# Side chains at the interface of a minibinder and NapD

The target is the bacterial chaperone NapD: MNIAGVIVHASPRYKTQVRESLQTLQGVEVHFETPDGRFIVTIEEEEQAIVADTIMNLHKLDGVLSAAMVYQHSEPDEEVENEK

The starting design is a 79-residue helical minibinder: QNESELSREYRRLLREFQIQKAIAVIEAEDGGNPEEEVRRFVRAIEELLEENPEVSEEERELVRRMARKFVEIFLAAQQ

A model of the two together, with the target as the first chain:
């Protein structure tokens, strides 16, 4: 079980299209949307590789400017992010 | 089965944890005071733990450790 939180920034013109696209993706849930086109989504899959692939696919959606995982922390056997 | 049910409760807690991290980031992007956002985030996590008493103490401590790490990283990014 792997759950990642992602903030998706959509171009304002594409906000509705991006919302609809996000709702069609397996393992993806949309929890929050700002008026200016930022979305809080979670990606939940049995394998981390599938979560990673899903995040990469978010970048490919029409109207998506960026998709960034929110400060993901892993147990000690993974790489440290944004320390320092 | 009991093992499956416990996993479901912990999964729900983790999902909410991810949402709260993202909210703190969005509020900071919108000009929120980072220290105030940390206090709100910590309070939200404490409430989530309180609302989910079925989650084991080991799992609760893991969530607390993850929350402390996020706060450390979040504040560092705001410098």
């Amino acid at each position: 079980m792997n759950i990642a939180g992602v903030i998706v920034h959509a171009s304002p013109r594409y906000k509705t299209q991006v919302r609809e696209s996000l709702q069609t993706l397996q393992g993806v849930e949309v929890h929050f949307e700002t008026p200016d086109g930022r979305f809080i989504v979670t990606i939940e899959e049995e394998e981390q590789a599938i979560v990673a692939d899903t995040i990469m696919n978010l970048h490919k959606l029409d109207g998506v400017l960026s998709a960034a995982m929110v400060y993901q922390h892993s147990e000690p056997d993974e790489e440290v992010e944004n320390e320092k | 089965q009991n093992e499956s049910e416990l996993s479901r409760e912990y999964r729900r807690l983790l999902r909410e944890f991810q949402i709260q991290k993202a909210i703190a980031v969005i509020e900071a992007e919108d000009g929120g005071n980072p220290e105030e956002e940390v206090r709100r985030f910590v309070r939200a996590i404490e409430e989530l733990l309180e609302e989910n008493p079925e989650v084991s103490e080991e799992e609760r401590e893991l969530v607390r450790r993850m929350a402390r790490k996020f706060v450390e990283i979040f504040l560092a990014a705001q410098q």

The site lies mostly on the target's β-strands. Binder helix 1 crosses a largely nonpolar patch formed by target Ile3, Ala4, Gly5, Ile7 and Ile40, with target Glu44 and Arg38 offering charged partners on either side. Binder helix 3 meets target Tyr71, His73 and Glu75.

All structures here are computed, and each mutation's effect is inferred from the modelled interface, with nothing measured. Mutations are always in the binder. Each mutant is built on and compared with the incumbent, the best design so far.

## Helix 1 and the target's strands

Applied to the starting design, Lys21Gln + Asp30Ile + Ile73Val is predicted to be highly detrimental to binding. Binder Lys21 hydrogen-bonds to the backbone of target Val70 and Tyr71, Asp30 pairs with target Arg38, and Ile73 rests on target Tyr71. The mutant cannot be placed reliably, so its contacts are unknown, although isoleucine cannot form Asp30's salt bridge.

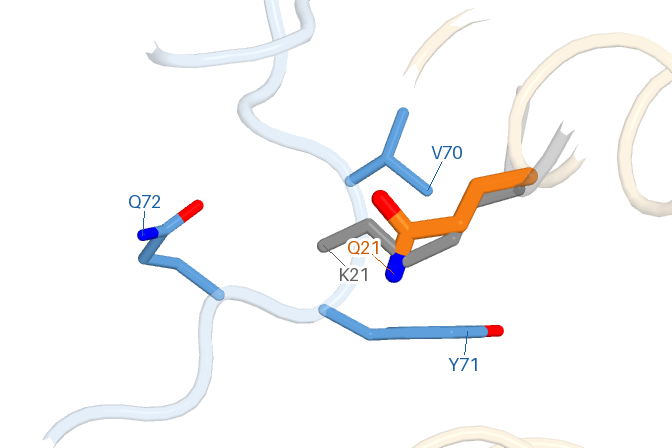
Lys21Gln overlaid on the incumbent's pose near target Val70 and Tyr71, with the old side chain gray, the new one orange and target residues blue. Each close-up shows one of several predicted models, with close polar atoms joined by dashes; the text goes by what most predictions agree on, which may be fewer bonds.

With Gln18Arg + Leu62Ala + Arg65Glu installed, the binder is expected to prove far inferior. Binder Gln18 lies over target Ile3, Ala4 and Gly5, hydrogen-bonding to backbone there, while Arg65 pairs with target Glu75; Leu62 has no stable contact. No trustworthy complex emerges. Arginine may crowd the strand, and glutamate could repel target Glu75.

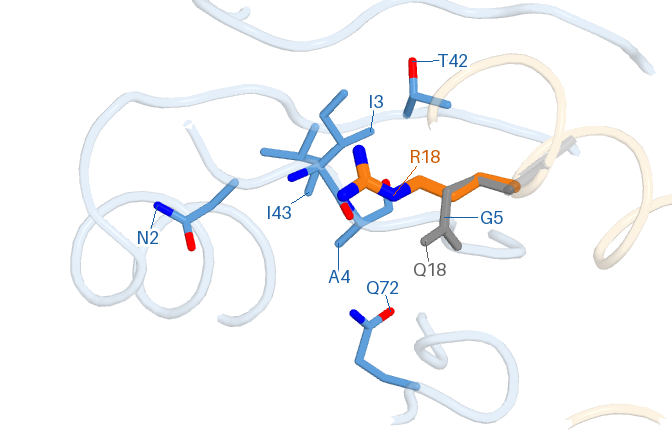
Gln18Arg overlaid on the incumbent's pose beside target Ile3, Ala4 and Gly5.

Following Gln18Asn + Phe70Tyr + Glu72Arg, predicted binding is much weaker, again without a dependable pose. Asparagine keeps the amide of binder Gln18 but may be too short to reach the target backbone. Tyrosine adds a hydroxyl where binder Phe70 touches target Tyr71, and binder Glu72 has no regular partner to lose.

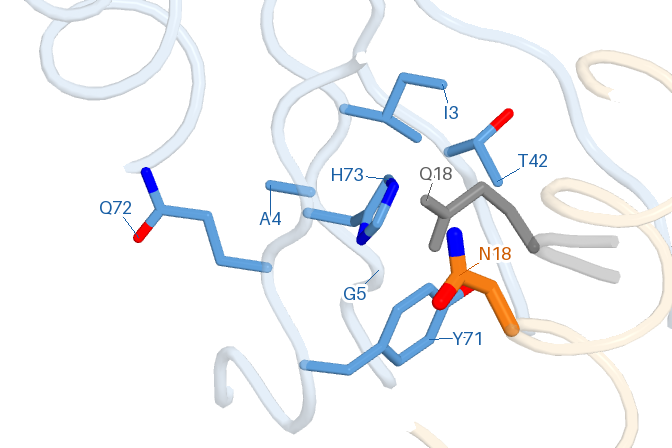
Gln18Asn with target Ile3, Ala4, Gly5 and Tyr71.

For the Ile19Val + Val38Ala + Ile73Arg mutant, modelled binding improves. Binder Val19 keeps isoleucine's contact with target His31 and adds target Ile40, so a smaller branched side chain may seat better here. Binder position 38, in helix 2, makes no steady contact either way, and Arg73 gives up isoleucine's contact with target Tyr71. With other contacts also lost, the gain has no clear single source. This mutant becomes the incumbent.

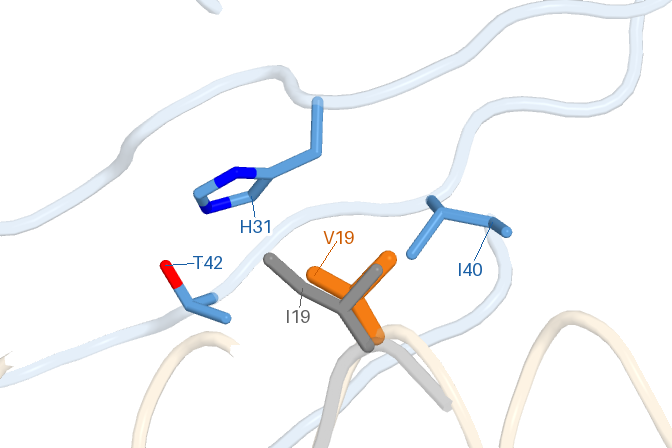
Ile19Val with target His31, Ile40 and Thr42.

In a word, the forecast for Gln18Asn + Val19Asn + Arg73Thr is worse, and by a wide margin. Its placement is uncertain. Besides shortening binder Gln18, it puts a polar amide where Val19 meets target His31 and Ile40, and asparagine is a poor helix former. Binder Arg73 has no lasting contact to surrender.

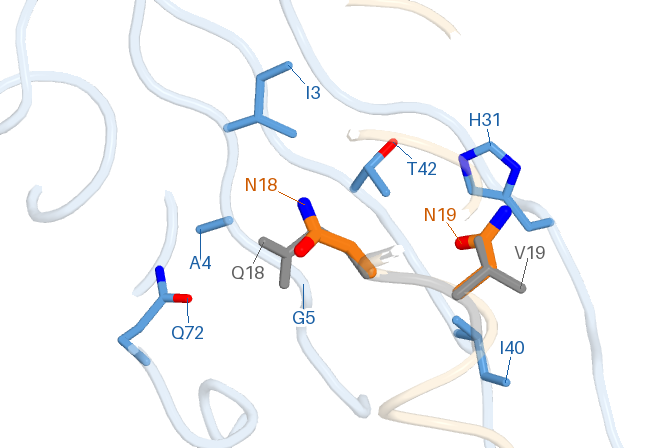
Gln18Asn and Val19Asn overlaid on the incumbent's pose near target Gly5, His31 and Ile40.

## The charged borders

If the binder takes on Arg11Leu + Arg15His + Lys69Arg, its predicted engagement is severely impaired. In the incumbent, binder Arg11 pairs with target Glu44, Arg15 with target Glu29 and Glu44, and Lys69 with target Glu75. The mutant has no credible pose. Lys69Arg conserves charge, but leucine and mostly neutral histidine probably leave the other acidic partners unmatched.

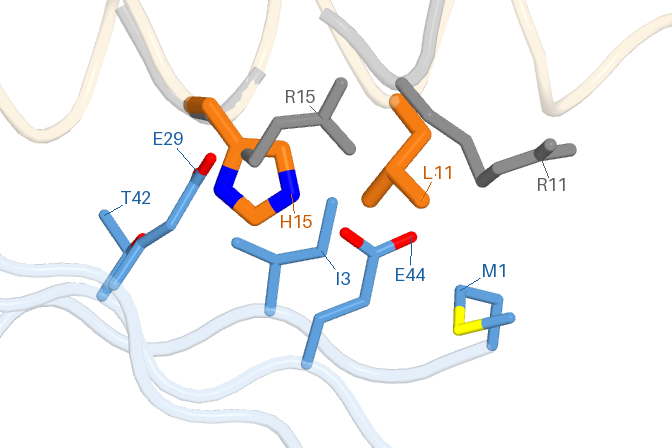
Arg11Leu and Arg15His overlaid on the incumbent's pose near target Met1, Glu29 and Glu44.

Applied to the incumbent, Glu29Asp + Arg65Asn is predicted to harm binding greatly. Binder Glu29 forms a salt bridge with target Arg38, whereas Asp29 holds no contact; position 65 has no steady partner before or after. The binder shifts, and its Leu14 leaves target Ile3. Aspartate is one methylene shorter, which suggests that reach matters as well as charge.

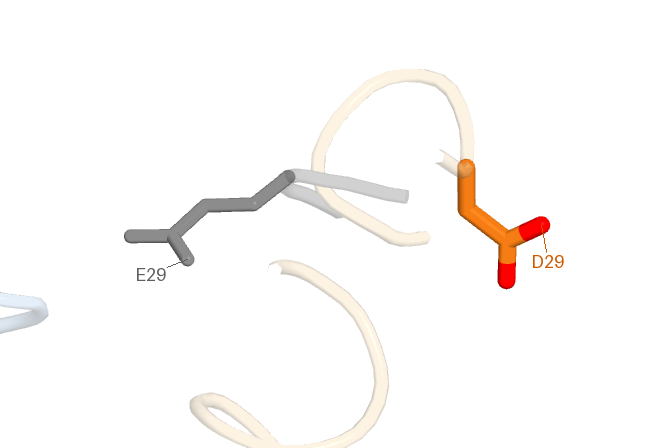
Glu29Asp with the old binder overlaid on the new pose, and no target residue near enough to draw.

## The middle of helix 1 and its flanks

With Gln18Lys + Met66Leu + Arg73Phe installed, the model expects a far inferior binder. Binder Lys18 hydrogen-bonds to the backbone of target Ile3 in place of Gly5. Binder position 66 trades target His73 for Glu75, and Phe73 lies against target Tyr71 and His73. The added packing does not explain the decline, though holding lysine's charge against a nonpolar patch may be costly.

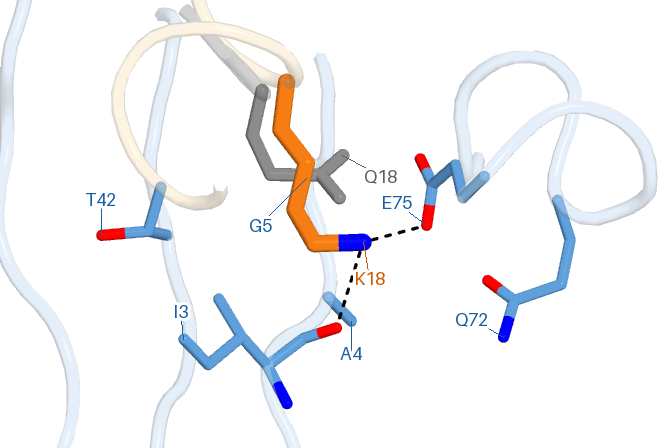
Gln18Lys with target Ile3, Ala4 and Gly5.

Following Gln18Leu + Lys69Asp, the binder is predicted to bind much less tightly, and its position is unresolved. Leucine cannot make binder Gln18's hydrogen bond to the backbone of target Gly5, and aspartate reverses the charge that pairs with target Glu75. Either could matter in this incumbent.

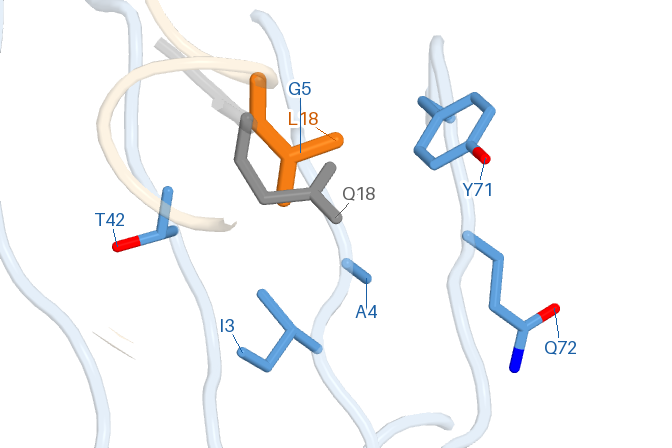
Gln18Leu with target Ile3, Ala4, Gly5 and Thr42.

For the Lys21Arg + Ile26Leu + Asp30Leu mutant, computed binding deteriorates sharply. Binder Arg21 touches target Tyr71 without lysine's backbone hydrogen bond. Binder Leu26 keeps target Ile7, Arg38 and Ile40 but exchanges Thr34 for Phe32. Binder Leu30 merely leans on target Arg38, and the lost salt bridge is one plausible cost.

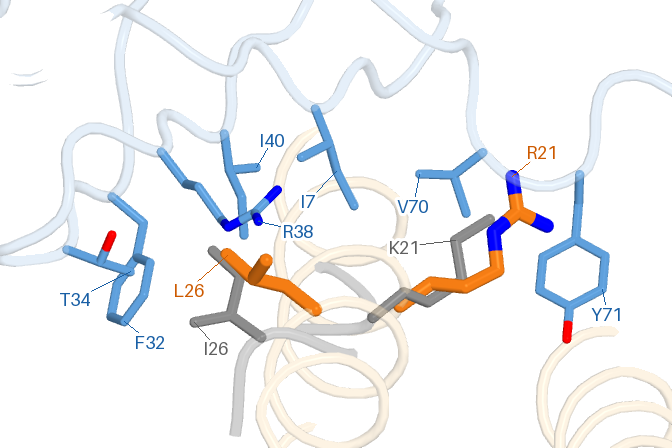
Ile26Leu and Lys21Arg with target Ile7, Phe32, Ile40 and Tyr71.

Summed up briefly, Val19Thr + Ala22Val is predicted to be far worse, with no convincing pose. Threonine resembles valine in shape but brings a hydroxyl to the contact with target His31 and Ile40. Binder Ala22 sits against target Ile7 and Ile40, where extra bulk may push the helix away.

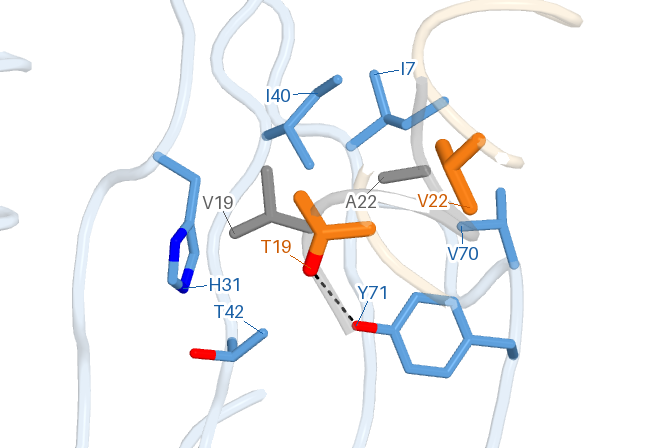
Ala22Val and Val19Thr with target Ile7, His31 and Ile40.

If the binder takes on Arg15Val + Arg73Asn, its modelled engagement is heavily impaired. Binder Val15 packs against target Ile3 and Thr42 but loses arginine's salt bridges to target Glu29 and Glu44, and binder Arg11's bridge to target Glu44 also disappears. Binder Asn73 only grazes target Tyr71. Nonpolar packing seems a poor replacement for this charge network.

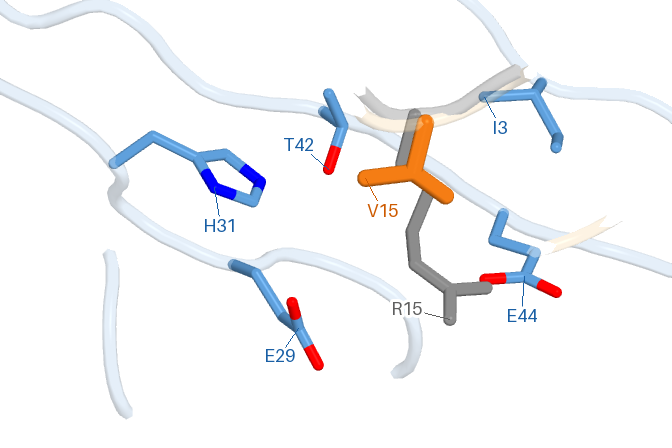
Arg15Val with target Ile3, Glu29, Thr42 and Glu44.

Applied to the incumbent, Lys21Trp + Glu29Met + Arg73Gln is predicted to be strongly detrimental. No reliable complex is available to inspect. A bulky indole may not fit where binder Lys21 meets target Val70 and Tyr71, and methionine removes a charged partner of target Arg38. Binder Arg73 again has no steady contact at stake.

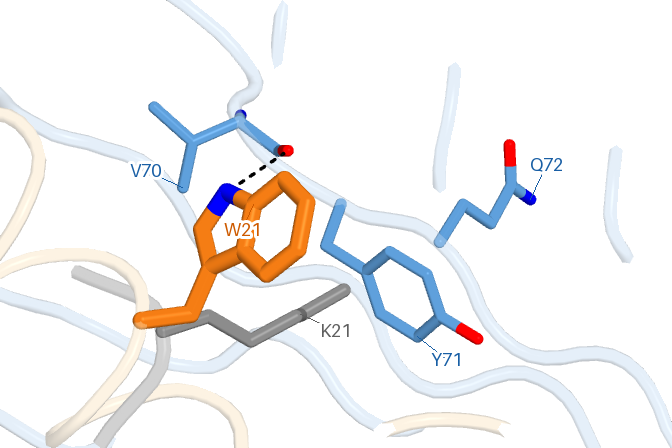
Lys21Trp with target Val70, Tyr71 and Gln72.

With Arg11Asn + Val25Leu + Phe70Tyr installed, the binder is expected to be much poorer, and its pose is uncertain. Asparagine lacks the length and charge with which binder Arg11 reaches target Met1 and Glu44. The other mutations enlarge side chains already touching the target, binder Val25 on Ile7 and Phe70 on Tyr71. Their separate effects are unknown.

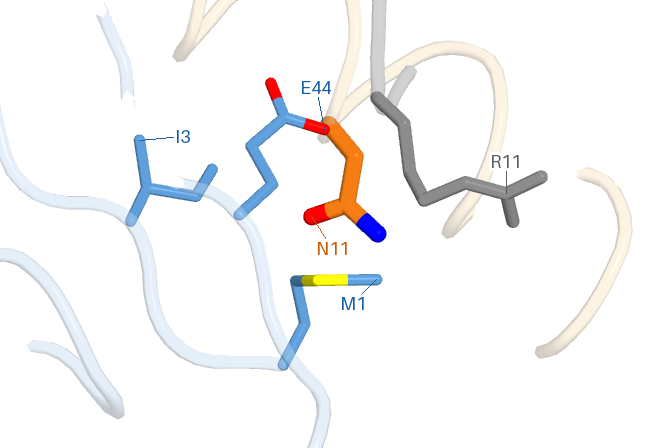
Arg11Asn with target Met1, Ile3 and Glu44.

## Between the target's Tyr71 strand and Ile7

Following Tyr10Trp + Lys21Ala, the binder is predicted to bind more tightly. Binder Tyr10 has no stable contact, whereas Trp10 packs against and hydrogen-bonds to target Glu75, as its indole NH allows. Binder Ala21 only brushes target Val70 and gives up the bond to target Tyr71's backbone, while binder Leu14 gains target His73. The new anchor, the smaller side chain or both may help. This is the new incumbent.

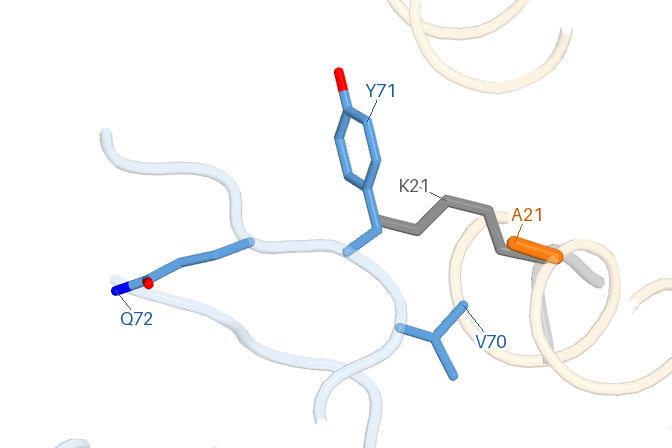
Lys21Ala with target Val70, Tyr71 and Gln72.

For the Gln18Leu + Glu59Arg + Lys69Asp mutant, predicted binding improves, and it takes over as incumbent. Binder Leu18 keeps glutamine's packing on target Ile3, Ala4, Gly5, Thr42 and Tyr71 without the backbone hydrogen bonds, which suggests that nonpolar shape can suffice. Binder Lys69 now scarcely reaches target Tyr71, but Asp69 packs against it and hydrogen-bonds to it. Binder Arg59 lightly touches target Glu75, where glutamate had no steady contact.

Gln18Leu + Lys69Asp fares badly in the earlier background, so context matters. Here Lys69 has no salt bridge to lose, and the binder also carries Trp10, Ala21 and Arg59. No mutant separates these influences.

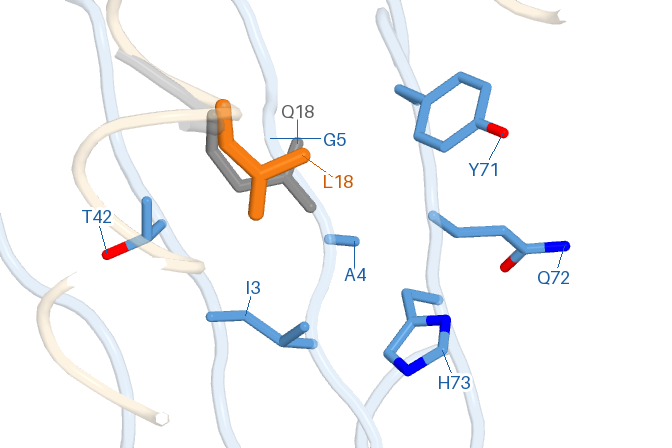
Gln18Leu with target Ile3, Ala4, Gly5, Thr42 and Tyr71.

In a word, the prediction for Ala22Phe + Leu62Ser is worse, and greatly so. Binder Phe22 extends beyond target Ile7 and Ile40 to Phe32, Thr34 and Arg38, while Ser62 hardly retains leucine's contact with target His73. The pose moves: binder Arg11 and Leu14 leave target Met1, and binder Arg15 loses target Glu29. The ring may lever the helix out of place, consistent with the earlier mutant containing Ala22Val.

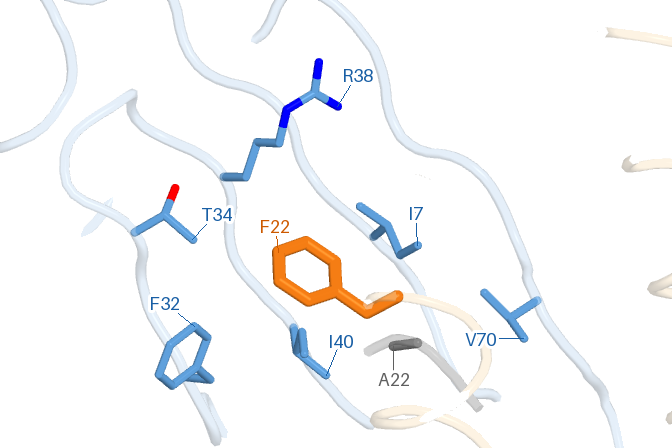
Ala22Phe with target Ile7, Phe32, Thr34, Arg38 and Ile40.

## The interface as a whole

The best design carries Tyr10Trp + Gln18Leu + Ile19Val + Lys21Ala + Val38Ala + Glu59Arg + Lys69Asp + Ile73Arg. Its interface is confidently modelled and predicted to be far better than the starting one.

Its sequence is: QNESELSREWRRLLREFLVQAAIAVIEAEDGGNPEEEARRFVRAIEELLEENPEVSEERRELVRRMARDFVERFLAAQQ

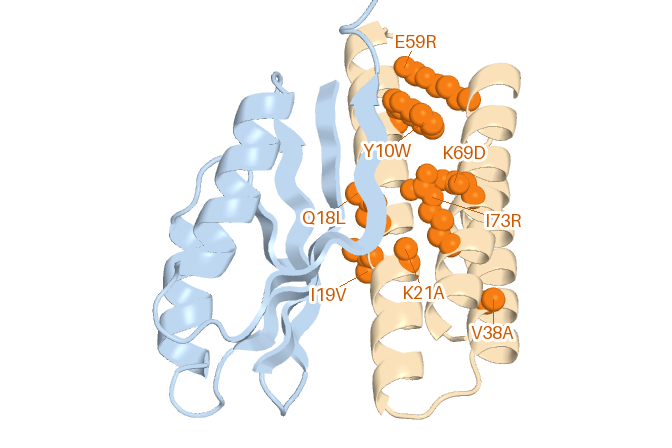
The whole complex, with the target pale blue, the binder pale orange and side chains that differ from the start as orange spheres.

The predictions favor a compact nonpolar face on binder helix 1: Leu18 over target Ile3, Ala4 and Gly5, Val19 at target His31, and Ala22, Val25 and Ile26 around target Ile7. They favor complementary charges at its borders, with binder Arg11 and Arg15 facing target Glu44, Arg15 also reaching target Glu29, and binder Glu29 and Asp30 facing target Arg38. Along the other flank, binder Trp10 hydrogen-bonds to target Glu75 and Asp69 to target Tyr71, while nonpolar binder Leu14, Phe17, Leu62, Met66 and Phe70 cover target Tyr71 and His73. A small side chain is enough at binder position 21.

Because every mutant combines mutations, the warnings are inferences. The predictions disfavor enlarging binder Ala22, placing a positive charge or asparagine at position 18, making position 19 polar, and shortening or neutralizing the charged side chains at 11, 15, 29 and 30.